An arginine among hydrophobic side chains marked this site on YbcV, an uncharacterized protein from Escherichia coli. It sat on a surface of strands and loops, facing a nanobody (VHH) binder. All structures and binding outcomes here were computational predictions, with nothing measured.

Target: MAQVAIFKEIFDQVRKDLNCELFYSELKRHNVSHYIYYLATDNIHIVLENDNTVLIKGLKKVVNVKFSRNTHLIETSYDRLKSREITFQQYRENLAKAGVFRWITNIHEHKRYYYTFDNSLLFTESIQNTTQIFPR

Starting binder: QLQLVESGGGLVQAGGSLRLSCTASGSAIDMGWFRQGPGKEREFVASIIVAFDDTYYVDSVKGRFTISRDNAKNTLYLQMNSLKSEDTAVYYCAAMTPGSIPPFNHWGKGTRVTVSS

In silico complex, binder last:
């Protein structure tokens, strides 16, 4: 219960910046190996170093994921999210149109892997560290 | 090692029904059904995210196929109704385990479904 509440708080902050260094430091401190983000439902499956898991039920609107392989839309939508041109919900909608069913973030590698419904790898993102403090 | 054993395939007339089963030897994060028709690539059919009980279907089977599971038997099912000749394929059970990196990284050997007209 307390562990789930901590992760909910961490992930609430991180949806504003997927690559925040403080987020990854907190996940490392809590022994997170990787997490799975299910784009359609906003559900999160966190896997710890000991293979135990923590489940976080999503809070965002459900979106419909398409059978598509549009890697360009993934890349442009990510850039627009970072520039604050679109919201996280709009990002989810764009990635769903592009065919992203889930992404898996490997905490120690600082990489995010984007998968289709059928487990095809669409895109791999190298996550850059940042020291910027985000406005509230 | 997660073992996945499919059963329930067979020959069925168009418009008929069939129920596929897949028994798993251990825990999975998600489970799903894929199929491969003659001369075609393997394609996604349906999946269930075990922890959240969320189900997903390819458009061509929505309303005709239902994915479900029985936790006590550790068994995944695919109820296939209103079968069409284009549903003819080998159907594979697939799963993802907690410590594994690629999704659907465990596969059964498949069970054949033939839909005759």
């Amino acid at each position: 219960m307390a562990q789930v509440a901590i992760f909910k708080e961490i992930f609430d902050q991180v949806r504003k910046d997927l690559n925040c260094e403080l987020f990854y430091s907190e996940l490392k401190r809590h022994n997170v190996s990787h997490y799975i983000y299910y784009l359609a439902t906003d559900n999160i499956h966190i896997v710890l170093e000991n293979d135990n898991t923590v489940l976080i039920k999503g809070l965002k609107k459900v979106v419909n994921v398409k059978f598509s392989r549009n890697t360009h839309l993934i890349e442009t939508s990510y850039d627009r999210l970072k520039s604050r041109e679109i919201t996280f919900q709009q990002y989810r909608e764009n990635l769903a149109k592009a065919g992203v069913f889930r992404w898996i973030t490997n905490i120690h590698e600082h990489k995010r892997y984007y998968y289709t419904f059928d487990n095809s790898l669409l895109f791999t993102e190298s996550i850059q560290n940042t020291t910027q403090i985000f406005p509230r | 090692q997660l073992q996945l054993v499919e059963s329930g395939g067979g020959l069925v007339q168009a418009g008929g029904s069939l129920r596929l089963s897949c028994t798993a030897s251990g825990s999975a994060i998600d489970m799903g059904w894929f199929r491969q028709g003659p001369g075609k690539e393997r394609e996604f059919v349906a999946s269930i995210i075990v922890a959240f009980d969320d189900t997903y279907y390819v458009d061509s089977v929505k309303g005709r196929f239902t994915i479900s599971r029985d936790n006590a038997k550790n068994t995944l099912y695919l109820q296939m109704n209103s079968l069409k000749s284009e549903d003819t394929a080998v159907y594979y059970c697939a799963a993802m385990t907690p410590g594994s990196i690629p999704p659907f990284n465990h596969w059964g050997k498949g069970t054949r479904v033939t839909v005759s007209s």

That target arginine, Arg102, formed a salt bridge with binder Asp30. Elsewhere, binder Phe52 lay against target Tyr38 and Leu55, and binder Phe44 against target Phe67 and Phe117. Each design was made from, and compared with, the baseline, meaning the best binder so far.

Ala51→Val/Pro103→Ala was inferior by the score to the starting binder. Pro103, in the binder's CDR3 loop, had nestled against target Arg102, Ile104, Tyr115 and Asn119, with a backbone hydrogen bond to Asn119. Alanine only grazed Asn119. That loss plausibly outweighed the valine's added contact with target His45, although the two effects could not be separated.

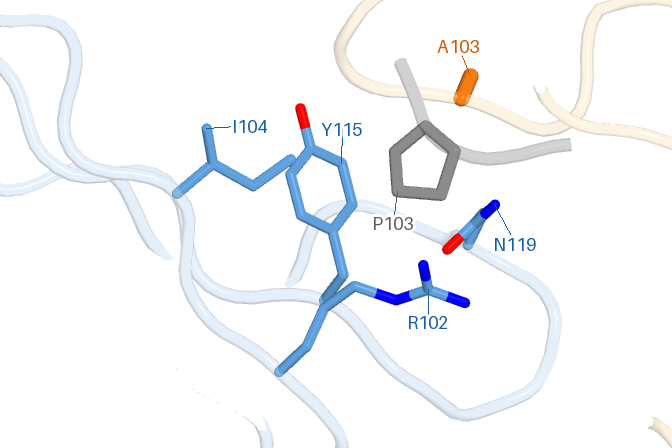
Binder Pro103→Ala, with the old side chain gray, the new one orange, and target Arg102, Ile104, Tyr115 and Asn119 blue. The close-ups each come from a single predicted structure, whose polar contacts are dashed; the text follows the consensus of the predictions, so the two can differ.

Ile49→Val/Pro103→Val also scored as inferior. Shorter by a carbon, binder Val49 still met target Tyr38 but no longer reached Phe101. Of the proline's target partners, binder Val103 retained only Tyr115. Both substitutions thinned the packing, so either could have been costly.

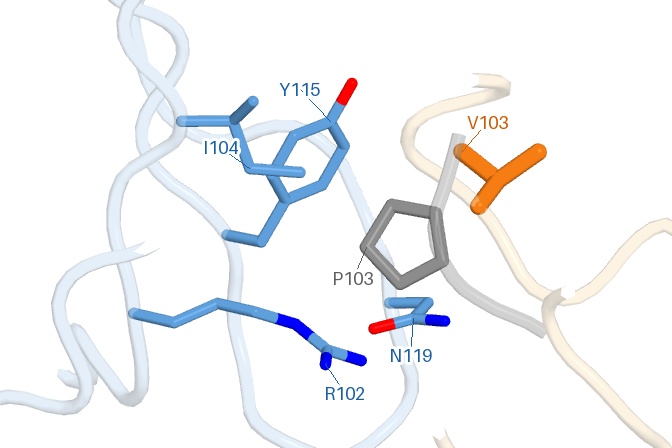
Binder Pro103→Val beside target Arg102, Ile104, Tyr115 and Asn119.

With Ile101→Leu/Pro102→Lys, the design was slightly superior by the score. Binder Ile101 had only brushed target Ile104 and Tyr115, whereas the differently branched leucine settled against target His34 and Asn106. Binder Ser100 also gained a backbone hydrogen bond to that histidine. The lysine, like the proline, hardly met target Tyr115, making leucine the likelier contributor. Both substitutions entered the baseline.

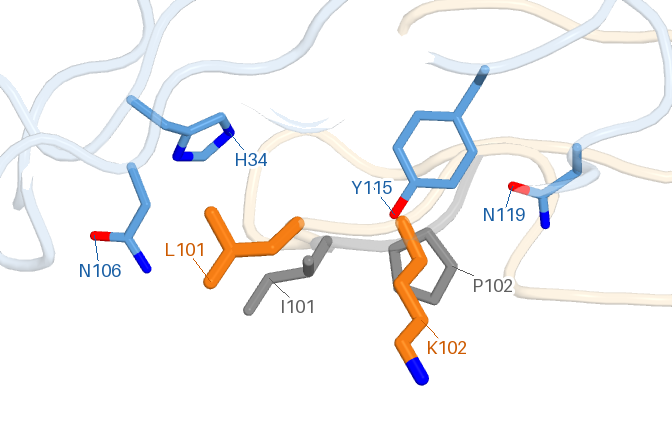
Binder Ile101→Leu/Pro102→Lys with target His34, Asn106, Tyr115 and Asn119.

Ala51→Val/Tyr56→Trp/Ser100→Gln was inferior to this new baseline. The tryptophan kept the tyrosine's packing against target Phe101 and Phe117 and added Val65 and Phe67, while the valine stayed on target Leu55. However, binder positions 98 and 100 both lost their backbone hydrogen bonds to target His34, and binder Ile29 and Ile49 lost some packing. The extra aromatic surface apparently did not compensate.

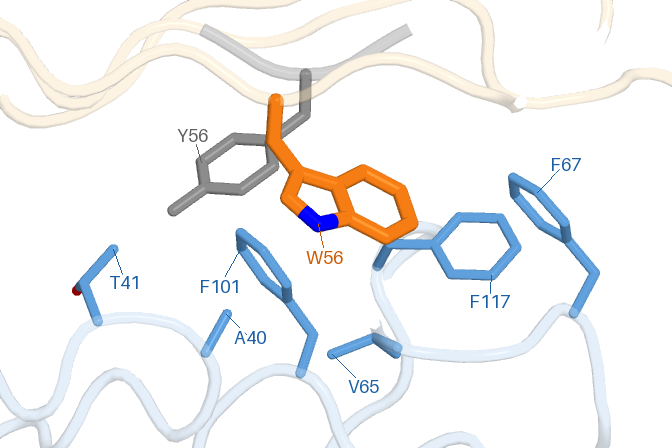
Binder Tyr56→Trp among target Ala40, Thr41, Val65, Phe67, Phe101 and Phe117.

The score rated Ala51→Ser/Pro103→Tyr inferior. Serine preserved the contact with target Leu55. Tyrosine kept the backbone bond to target Asn119 but exchanged target Ile104 and Tyr115 for Phe101 and Phe117. Binder Asp30 lost its salt bridge, and binder Ile29 and Met96 left target Ile36, suggesting that the large ring was accommodated at its neighbours' expense.

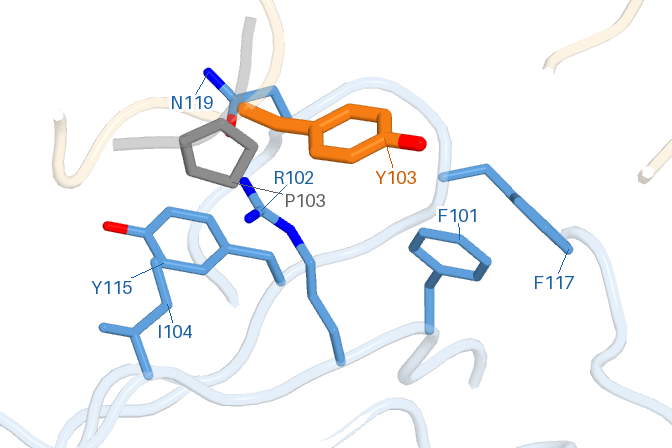
Binder Pro103→Tyr with target Phe101, Arg102, Ile104, Tyr115, Phe117 and Asn119.

Ile29→Thr/Met96→Trp gave a design inferior by the score. Binder Ile29 had spanned target Ile36 and His45, but the smaller, more polar threonine reached only His45. Tryptophan rested on target Ile36, as methionine had, gaining no partner for its bulk. Binder Pro98 and Ser100 also lost their backbone bonds to target His34, perhaps because the loop had to adjust.

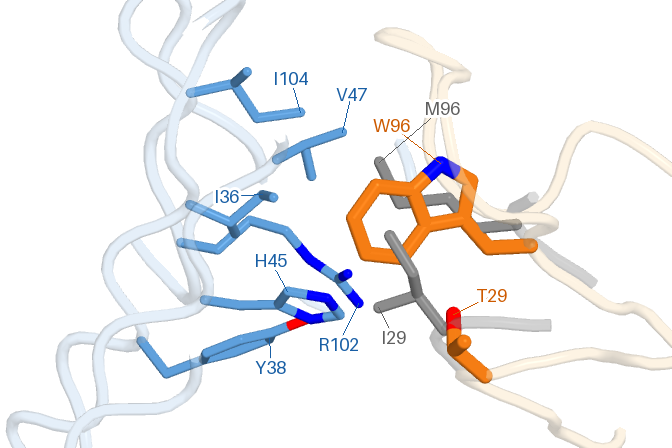
Binder Ile29→Thr/Met96→Trp near target Ile36, Tyr38, His45, Val47, Arg102 and Ile104.

Pro98→Lys/Lys102→Tyr/Pro103→Asp was far inferior by the score. Binder position 98 traded its backbone bond to target His34 for a salt bridge with target Asp51. The tyrosine hydrogen-bonded to that histidine and also lay against target Ile36 and Ile104. But the aspartate held none of proline's contacts steadily, and the whole binder shifted. A charge probably suited that partly hydrophobic spot poorly, though all three substitutions may have contributed.

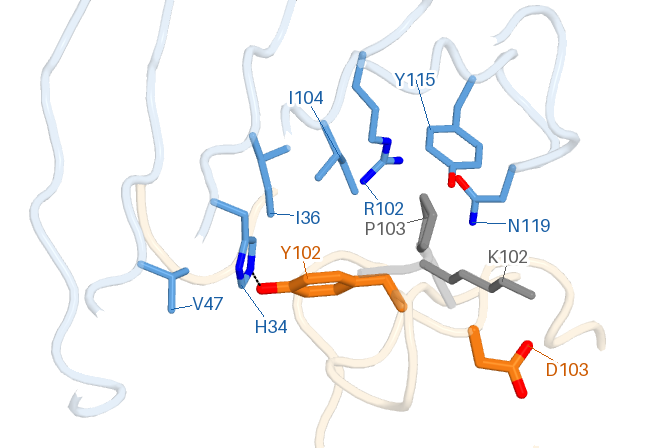
Binder Lys102→Tyr/Pro103→Asp with target His34, Ile36, Arg102, Ile104, Tyr115 and Asn119.

Ala51→Val/Met96→Trp came out inferior. Both side chains gained partners: valine added target His45, and tryptophan added target Arg102 and Ile104. Meanwhile, binder Phe44 parted from target Phe67, and binder Ser100 lost its bond to target His34. Added bulk may have improved local packing while unsettling the fit elsewhere.

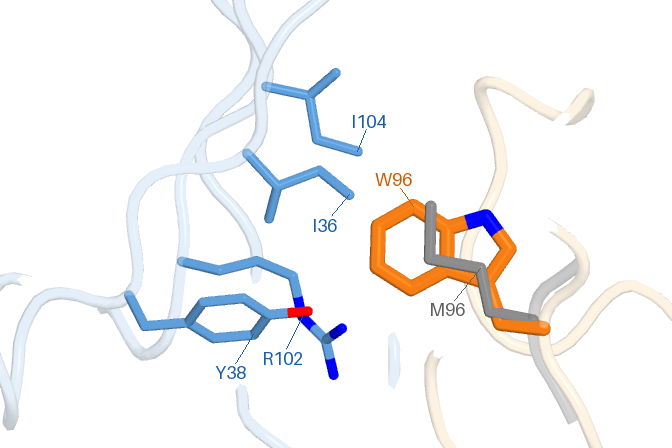
Binder Met96→Trp beside target Ile36, Tyr38, Arg102 and Ile104.

Thr97→Ser/Ser100→Gly left the score essentially unchanged and was not kept. Neither residue at binder position 97 engaged the target consistently. Glycine preserved the hydrogen bond from binder position 100 to target His34, as a bond made through the backbone need not depend on a side chain.

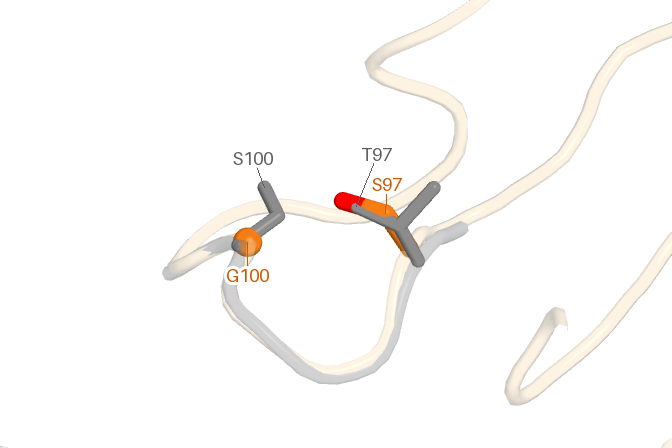
Binder Thr97→Ser/Ser100→Gly, with no target residue near enough to be drawn.

Gly99→Arg/Phe104→Tyr/Asn105→Asp scored about level with the baseline, which stayed in place. Where glycine had skimmed target His34 and Asp51, arginine formed a salt bridge with Asp51. Tyrosine leaned on target Asn119 as phenylalanine had, and binder position 105 remained without a stable partner. The bridge brought no evident net gain, possibly because pairing charges costs them favorable interactions with water.

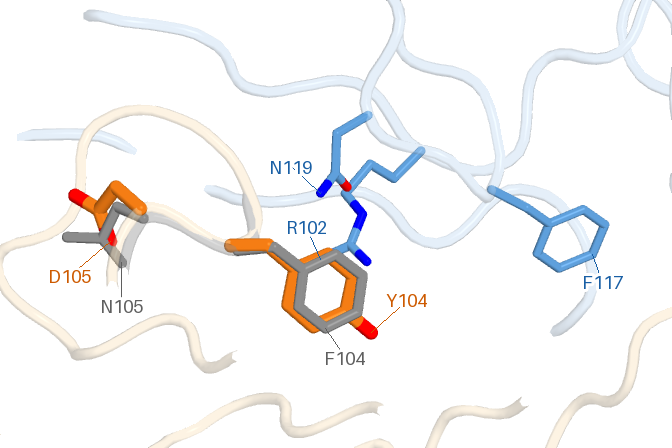
Binder Phe104→Tyr/Asn105→Asp near target Arg102, Phe117 and Asn119.

By the score, Phe52→Thr/Pro103→Trp was far inferior. Binder Phe52 had covered target Tyr38, Asn43 and Leu55, of which threonine kept only Leu55. Tryptophan retained the backbone bond to target Asn119 and reached Phe101, but gave up Ile104 and Tyr115. Binder Ile29 also lost both its partners. Removing one ring and inserting another elsewhere likely spoiled the match in shape.

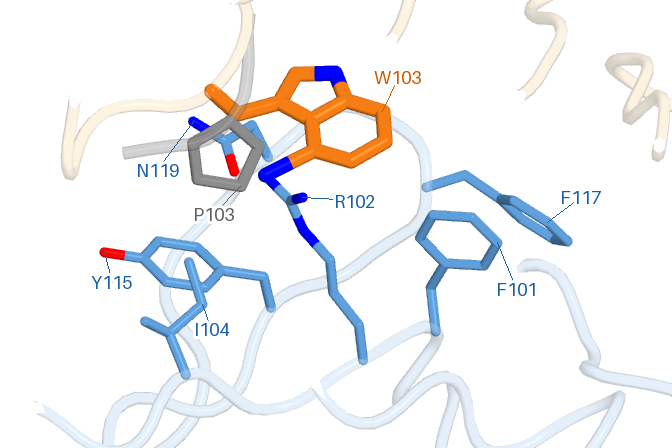
Binder Pro103→Trp with target Phe101, Arg102, Ile104, Tyr115, Phe117 and Asn119.

Pro98→Ile/Phe104→Tyr was slightly superior by the score and became the baseline. Isoleucine gave up proline's backbone bond and made only glancing contact with target His34, Val47, Asp51 and Thr53. Tyrosine maintained the packing against target Asn119, and binder Phe52 picked up target Ile44. These contacts did not clearly explain the gain.

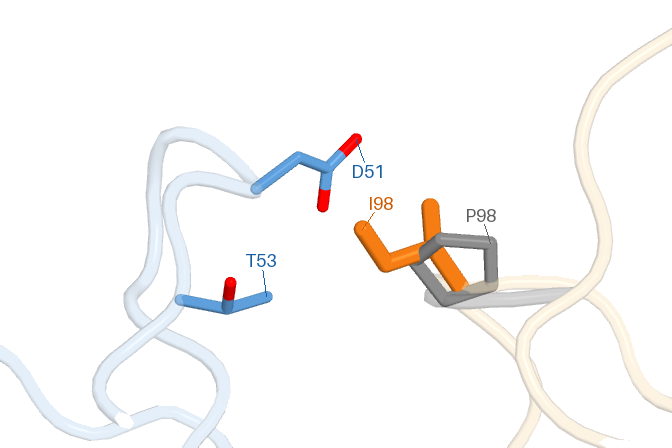
Binder Pro98→Ile beside target Asp51 and Thr53.

Ala28→Thr/Asp30→Glu/Ala51→Gly scored as superior, and all three substitutions were carried forward. Glutamate, a carbon longer than aspartate, kept the salt bridge to target Arg102 while packing against and hydrogen-bonding to target Tyr38. Glycine largely withdrew from target Leu55, and neighbouring binder Phe52 exchanged target Tyr38 and Lys57 for Ile56. Binder position 28 had no lasting contact before or after. Either glutamate's reach or the room left by glycine could have helped.

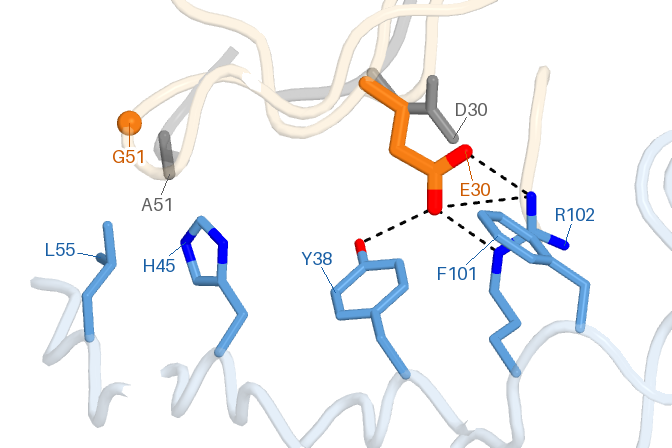
Binder Asp30→Glu/Ala51→Gly with target Tyr38, His45, Leu55, Phe101 and Arg102.

Glu30→Asp/Ile98→Pro, which reversed two earlier substitutions, was about equal by the score and was not adopted. Aspartate kept the bridge to target Arg102 but lost Tyr38, which binder Phe52 regained. Isoleucine had by then settled against target Asp51 and Thr53; proline kept Asp51 and restored the backbone bond to target His34. Binder Val50 gained a backbone bond to target His45. These exchanges seemed to balance, suggesting that neither glutamate nor isoleucine was indispensable.

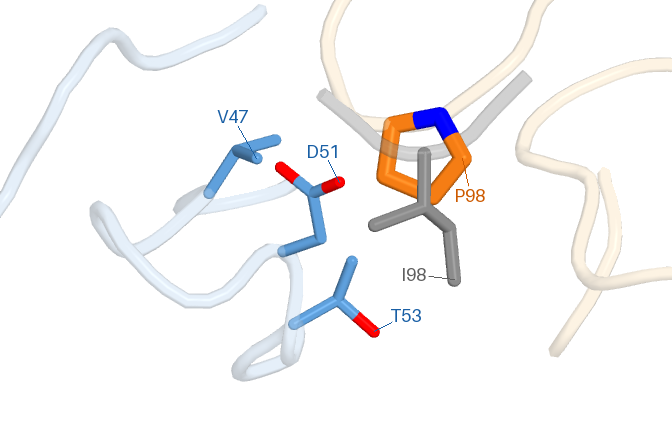
Binder Ile98→Pro near target Val47, Asp51 and Thr53.

The best design overall therefore carried Ala28→Thr/Asp30→Glu/Ala51→Gly/Pro98→Ile/Ile101→Leu/Pro102→Lys/Phe104→Tyr. It was far superior to the starting binder by the score, and its interface was predicted with confidence.

Final binder: QLQLVESGGGLVQAGGSLRLSCTASGSTIEMGWFRQGPGKEREFVASIIVGFDDTYYVDSVKGRFTISRDNAKNTLYLQMNSLKSEDTAVYYCAAMTIGSLKPYNHWGKGTRVTVSS

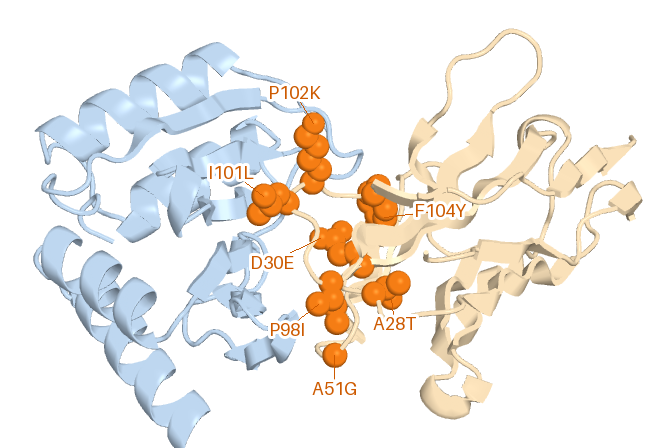
The whole final complex, with the target pale blue, the binder pale orange and side chains differing from the start as orange spheres.

Taken together, the predictions favored broad hydrophobic packing supported by a few polar links. Binder Phe52 covered the target strands around Ile44 and Leu55, binder Ile29 and Met96 shared target Ile36, and binder Phe44, Ile49 and Tyr56 met the target's aromatic rings. The favored polar links were an acidic side chain at binder position 30 facing target Arg102, and a backbone bond to target His34 from a small residue at binder position 100. Within the binder, the predictions also favored leucine at 101, glycine or alanine at 51, and especially proline at 103, since every design replacing that proline was inferior.

Designs with valine or serine at binder position 51, tryptophan at 56 or 96, or smaller side chains at 29, 49 or 52 were disfavored, though none of these substitutions was tested alone. For predicted binding to this target, the pattern to avoid was bulk that won local contacts while loosening the rest of the interface.